# Nanobody design against a Christensenella DUF2007 domain-containing protein

Target sequence: MIPCRRQEILKTPSVQKFSEVKNFLASKQILCDYSIDYRCHTGKCGEMRHLYVRDADYTRACEALRVILGAG

Starting nanobody, numbered sequentially along the chain: QVQLVESGGGLVQAGDSLRLSCAASGRINIYSPVGWFRQALGKEREFVAVIDLLLGNTYYTDSVKGRFTISRDNAKNTVYLQMNSLKPEDTAVYYCARINAVLADDLPDEDDYDYWGQGTQVTVSS

Predicted starting complex, target first:
């Protein structure tokens, strides 16, 4: 099995936004991997969700992010 | 993977202007936020400004609002910090930083930045 090179394309504490972006990328046939960090910072605690794509999909994934996160 | 180079610092008089540049090379997320931080001698590094390259939204620390402007040149993969009406209190090493991913939410914490430049000195004499 060849290790997958990957690039982080999204960071968000929002479960909703994470799920929306992940599902949208999946609908475009873009394979995603993810990780979740738990952080406490100055008395506030929460999860930070990280979404990754393969290097080959990076540009396509970034353009898709513009559609889902931006006005256009 | 991503390298950031600041330029444009120098010694100026109070009231002068400077424009700092942050040139990025490598695999660049064209929508990732770019921020400017500064560290004065003997102080903690502090946030100055950030631009969200997806929508072009900008945020500034209160002490620079109305004097500093962050902007971008997509053709050169460069982000600028235009600093007008400089004060001795603005004296610091200025760092640019980039988050490798698009943030979906509010102003990023300093800990969210993945790549940092080496810094450029800005000195404002009275």
């Amino acid at each position: 099995m060849i290790p997958c090179r990957r690039q982080e394309i999204l960071k968000t504490p929002s479960v909703q936004k994470f799920s929306e972006v992940k599902n949208f990328l999946a609908s475009k046939q873009i394979l995603c991997d993810y990780s979740i960090d738990y952080r406490c910072h100055t008395g506030k605690c929460g999860e930070m969700r990280h979404l990754y794509v393969r290097d080959a999909d990076y540009t396509r994934a970034c353009e898709a992010l513009r559609v889902i996160l931006g006005a256009g | 993977q991503v390298q950031l180079v600041e330029s444009g610092g120098g010694l100026v008089q109070a009231g002068d202007s400077l424009r700092l540049s942050c040139a990025a090379s490598g695999r660049i997320n064209i929508y990732s936020p770019v921020g400017w931080f500064r560290q004065a001698l003997g102080k903690e590094r502090e946030f100055v400004a950030v631009i969200d390259l997806l929508l072009g939204n900008t945020y500034y620390t209160d002490s620079v609002k109305g004097r500093f402007t962050i902007s971008r040149d997509n053709a050169k993969n460069t982000v600028y910090l235009q600093m007008n009406s400089l004060k001795p209190e603005d004296t610091a090493v200025y760092y640019c930083a980039r988050i490798n991913a698009v943030l979906a939410d509010d102003l990023p914490d300093e800990d969210d930045y993945d790549y940092w430049g080496q810094g450029t000195q800005v000195t404002v004499s009275s």

Nothing here was measured: all structures and effects on binding are computed predictions.

Step 1. V102I, in CDR3, was expected to leave affinity about the same. Both residues formed backbone hydrogen bonds with target strand residues I9 and K11 and rested against target L65. Isoleucine also reached target L10, without evident benefit, and valine stayed.

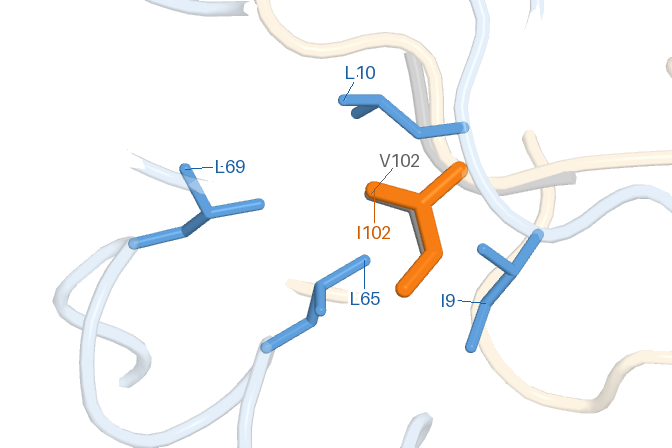
V102I, with the old side chain in gray, the new in orange, and target I9, L10, L65 and L69 in blue. In every panel, a dashed line is a polar contact in that particular model; the discussion ignores those that don't recur across predictions.

Step 2. R27V, in CDR1, made little difference to predicted affinity and was not kept. Arginine had formed a salt bridge with target D55, whereas valine found no lasting partner, suggesting that the bridge contributed little.

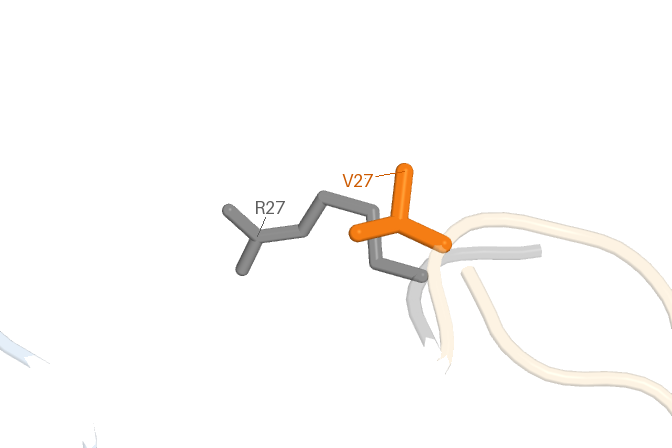
R27V, with the old binder overlaid on the new pose.

Step 3. A101M, in CDR3, was expected to reduce affinity and was dropped. Alanine had fitted against target E8, I9 and L10. Methionine may have been too long to lie there, although the variant could not be placed reliably.

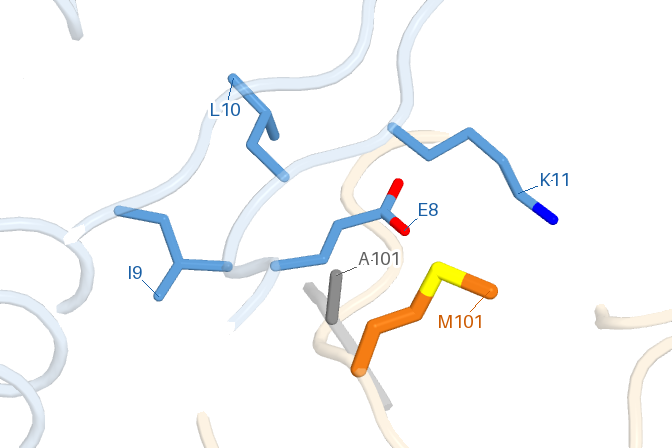
A101M with target E8, I9, L10 and K11.

Step 4. With R27L, expected affinity was essentially unchanged. Leucine exchanged the salt bridge to target D55 for packing against target Q7 and Y58, while CDR3 gained polar contacts. Position 27 again appeared tolerant, and arginine remained.

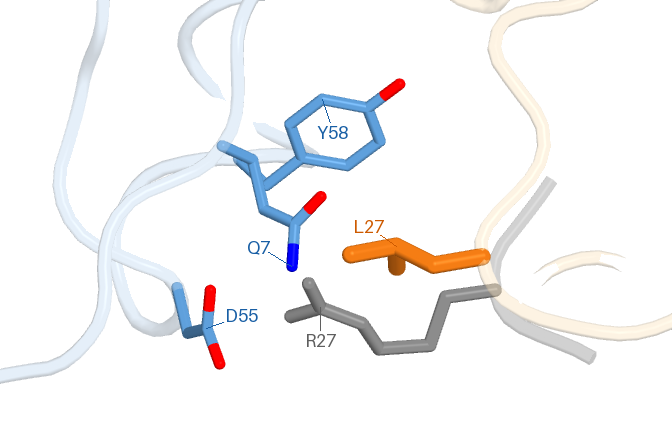
R27L with target Q7, D55 and Y58.

Step 5. D105L, in CDR3, was predicted to be neutral for affinity and was not adopted. Aspartate had hydrogen-bonded to target T12 and touched P13. In a shifted pose, leucine lay against target L10, T12, K17 and L69, but the binder's R27 bridge and some A101 packing disappeared, perhaps offsetting the gain.

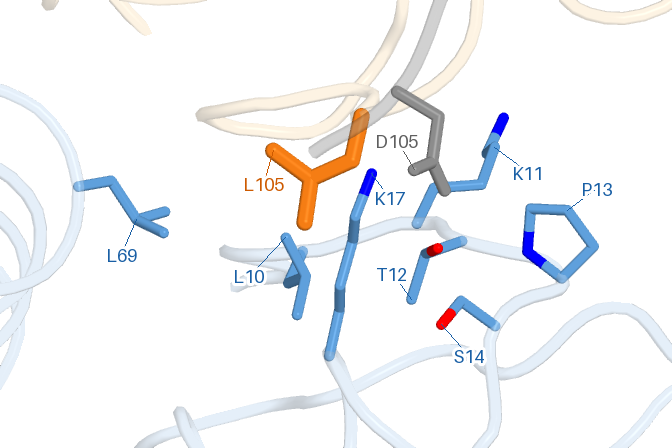
D105L with target L10, T12, P13, K17 and L69.

Step 6. Y31N, in CDR1, was expected to enhance affinity and entered the parent sequence. Tyrosine had contacted target C62 and hydrogen-bonded to E63. Asparagine bonded to target Y58 instead, suggesting that a smaller polar residue suited this helix.

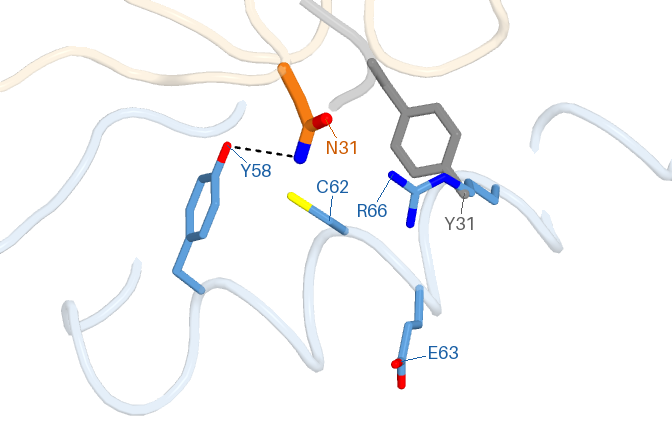
Y31N with target Y58, C62, E63 and R66.

Step 7. Together, A101Y and V102F were expected to reduce affinity greatly and were discarded. A101 had sat against target E8 and L10, while V102 paired with the target I9 backbone and touched L65. No dependable pose emerged. Two aromatic rings may have crowded the strand, but neither was tested alone.

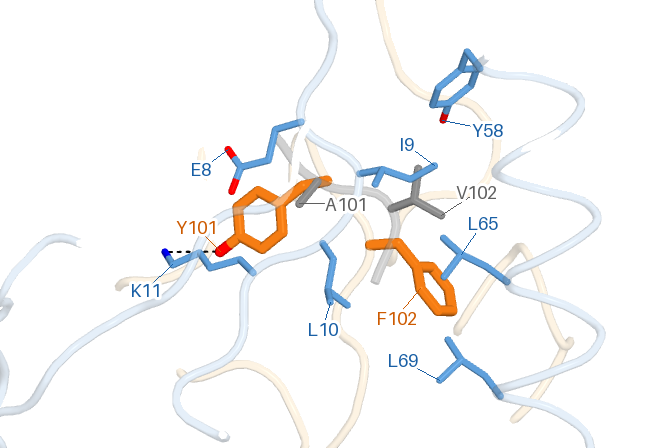
A101Y and V102F with target E8, I9, L10, Y58 and L65.

Step 8. L54A in CDR2, combined with D105T, sharply reduced predicted affinity, and neither was retained. L54 had packed against target L65 and R66, while D105 only grazed target T12, P13 and K17. Lost leucine packing was a plausible cause, but the variant's placement was uncertain and the changes were not separated.

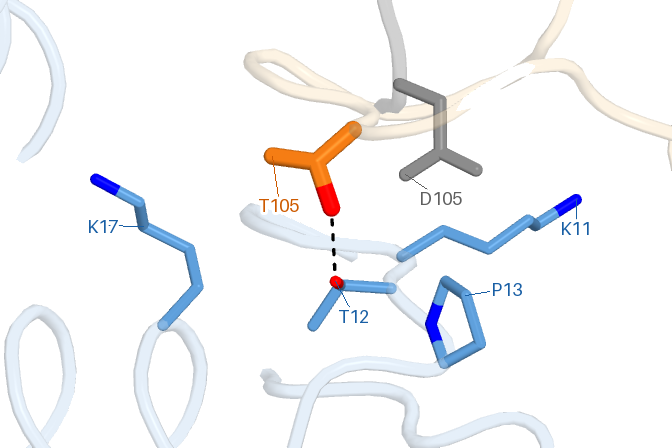
D105T with target K11, T12, P13 and K17.

Step 9. L54W was expected to reduce affinity, so leucine stayed. Tryptophan gave up the contacts with target L65 and R66 and merely brushed L69 and G70. Binder V102 also lost touch with target L65. The large ring probably fitted poorly against the helix.

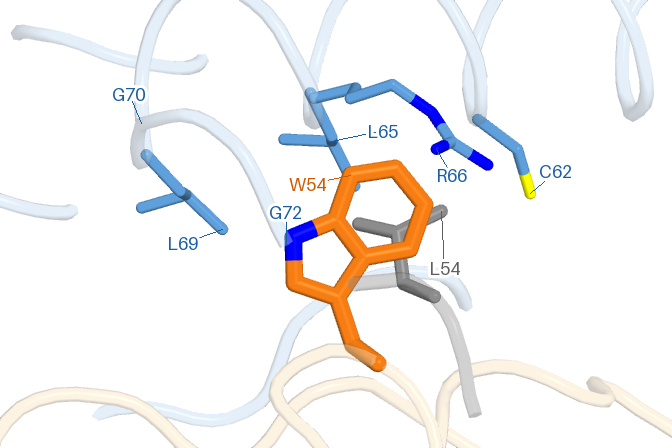
L54W with target L65, R66, L69 and G70.

Step 10. S32G in CDR1 and D52N in CDR2 were jointly expected to enhance affinity, and both joined the parent sequence. Neither position held a steady target contact before or after, so the effect was presumably indirect, perhaps through loop shape. Binder A104 and D105 gained hydrogen bonds to target K17 and T12, respectively. In this parent sequence, V102 paired with the backbone of target E8, and L103 with that of target I9 and K11.

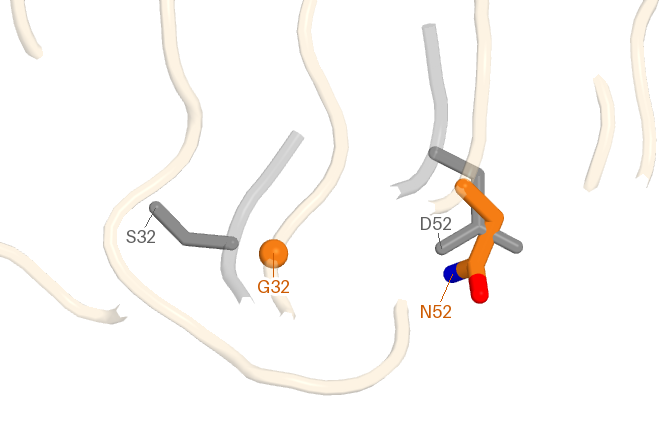
S32G and D52N, with no target residue near enough to show.

Step 11. D112E, in CDR3, lowered expected affinity and was dropped. The backbone hydrogen bond to target K11 survived, but a salt bridge with target R39 gave way to contact with M48. Since the charge was the same, the extra length was the likely difficulty.

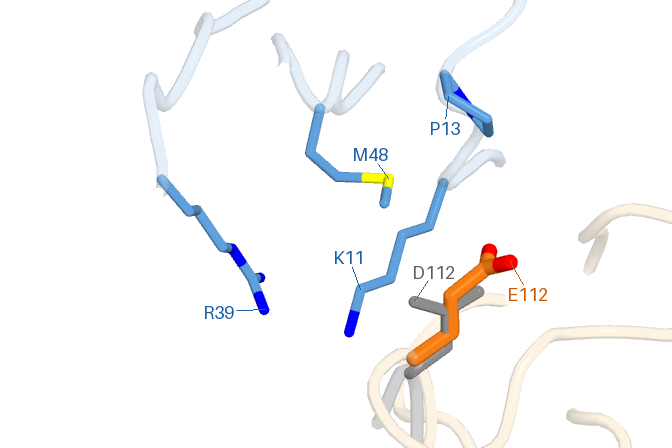
D112E with target K11, P13, R39 and M48.

Step 12. L103P, in CDR3, was expected to reduce affinity and was not kept. Leucine had paired with the backbone of target I9 and K11 while nestling against L10, L65 and L69. Proline made only glancing contact. It lacks both a backbone NH and leucine's reach, which probably disrupted pairing and packing alike.

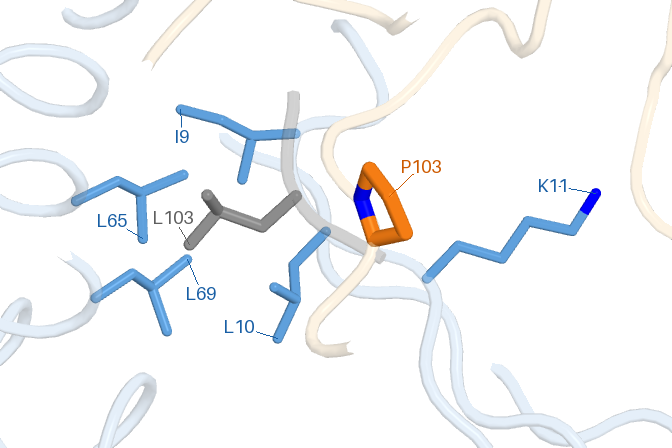
L103P with target I9, L10, K11, L65 and L69.

Step 13. D112S was expected to enhance affinity and became part of the parent sequence. Serine kept the backbone bond to target K11 without the R39 salt bridge. Elsewhere, binder N31 gained a backbone hydrogen bond to target Y58, and D105 met target P13. The bridge thus seemed dispensable, and a small neutral residue may have let the loops settle better.

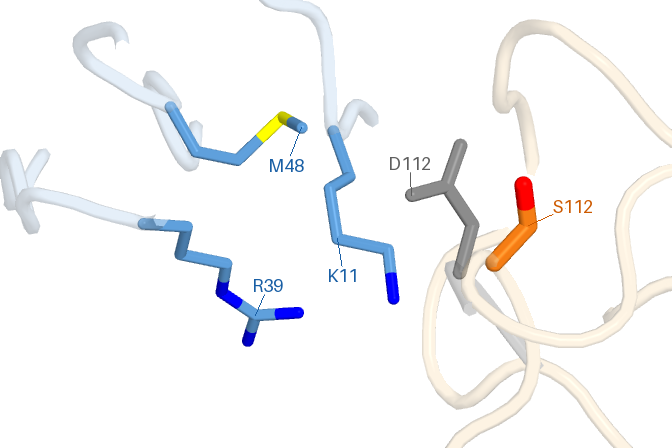
D112S with target K11, R39 and M48.

Step 14. For V102D with L103Y, a large drop in affinity was predicted, and both were discarded. Aspartate's backbone pairing moved from target E8 to I9, while tyrosine lost target L65 and reached K17. CDR1 contacts with target R5 and Y58 were also lost. Placing polar groups on a largely nonpolar surface may have been costly, though either change could have dominated.

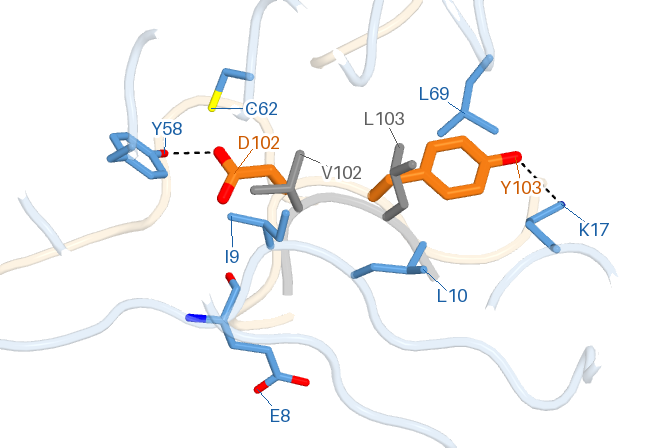
V102D and L103Y with target I9, L10, K17, Y58, C62 and L69.

Step 15. L103I and D111N, both in CDR3, were expected to reduce affinity greatly and were not adopted. Isoleucine kept leucine's partners, and asparagine stayed against target H41 while adding a backbone bond to R39. Binder N31 and L54 lost backbone bonds to target Y58 and R66, respectively, but the contacts did not explain so large a decline.

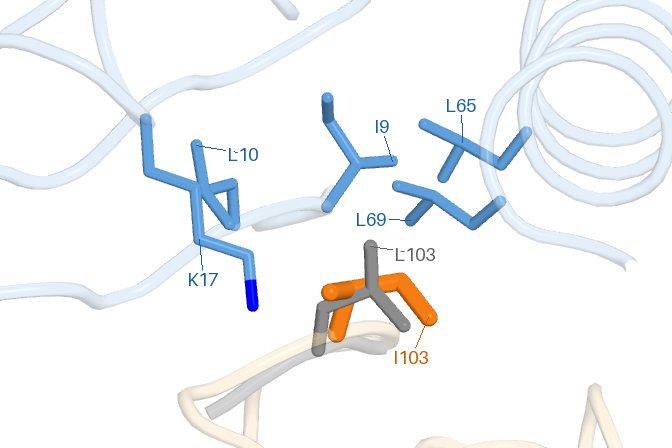
L103I with target I9, L10, K17, L65 and L69.

Step 16. N31H with S112N left expected affinity about level, and the parent sequence stood. Histidine traded a side-chain hydrogen bond to target Y58 for packing against Y58 and C62. The backbone bonds from position 31 to target Y58 and from 112 to target K11 persisted, which may explain the tolerance.

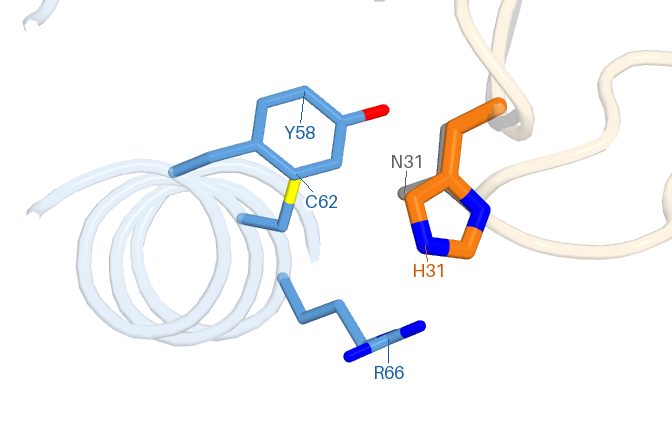
N31H with target Y58, C62 and R66.

Step 17. L54F, paired with A104D in CDR3, was expected to reduce affinity severely, and both were dropped. L54 had lain against target C62 and R66, whereas A104 scarcely reached target K11. The variant had no reliable pose, leaving open whether added bulk, added charge or both were responsible.

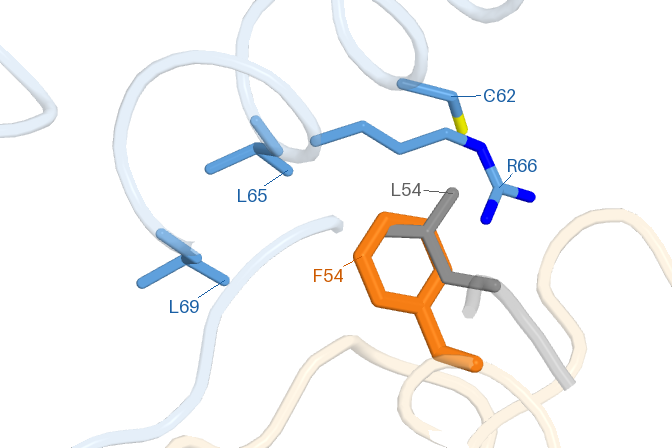
L54F with target C62, L65, R66 and L69.

The best design carried Y31N, S32G, D52N and D112S. Its interface was modelled with confidence, and its predicted affinity was far better than that of the starting nanobody.

Final sequence: QVQLVESGGGLVQAGDSLRLSCAASGRININGPVGWFRQALGKEREFVAVINLLLGNTYYTDSVKGRFTISRDNAKNTVYLQMNSLKPEDTAVYYCARINAVLADDLPDEDSYDYWGQGTQVTVSS

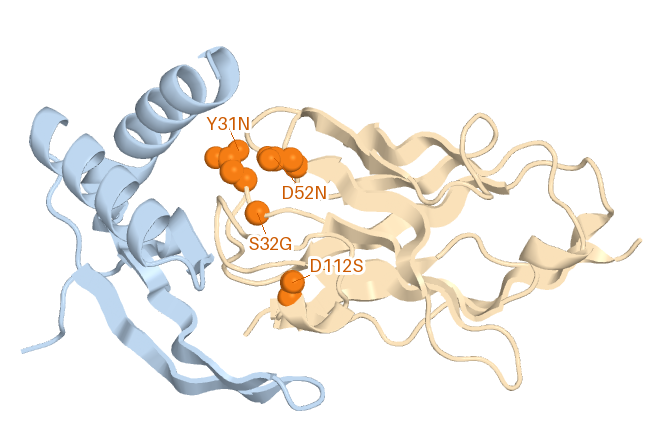
The final complex, with the target in pale blue, the binder in pale orange and the changed side chains as orange spheres.

Overall, the predictions favored a CDR3 that paired backbone to backbone with the target strand from E8 to K11. This stretch suited a small alanine at binder position 101, a compact hydrophobic residue at 102, and leucine at 103 against target L10, L65 and L69. Binder D105 and D114 flanked it with salt bridges to target K17 and K11, respectively. Along the target helix, the models favored a polar residue such as asparagine at binder position 31, facing target Y58, and leucine at 54 beside the untested L55. They also preferred serine over either acidic residue at 112, and G32 with N52 as a pair outside direct contact, while position 27 was tolerant.

The predictions argued against bulky replacements at 54 and 101, proline at 103 and glutamate at 112. Aromatic or acidic residues at 102, tyrosine or isoleucine at 103, and alanine at 54 also appeared in poor variants, but were tested only alongside other changes.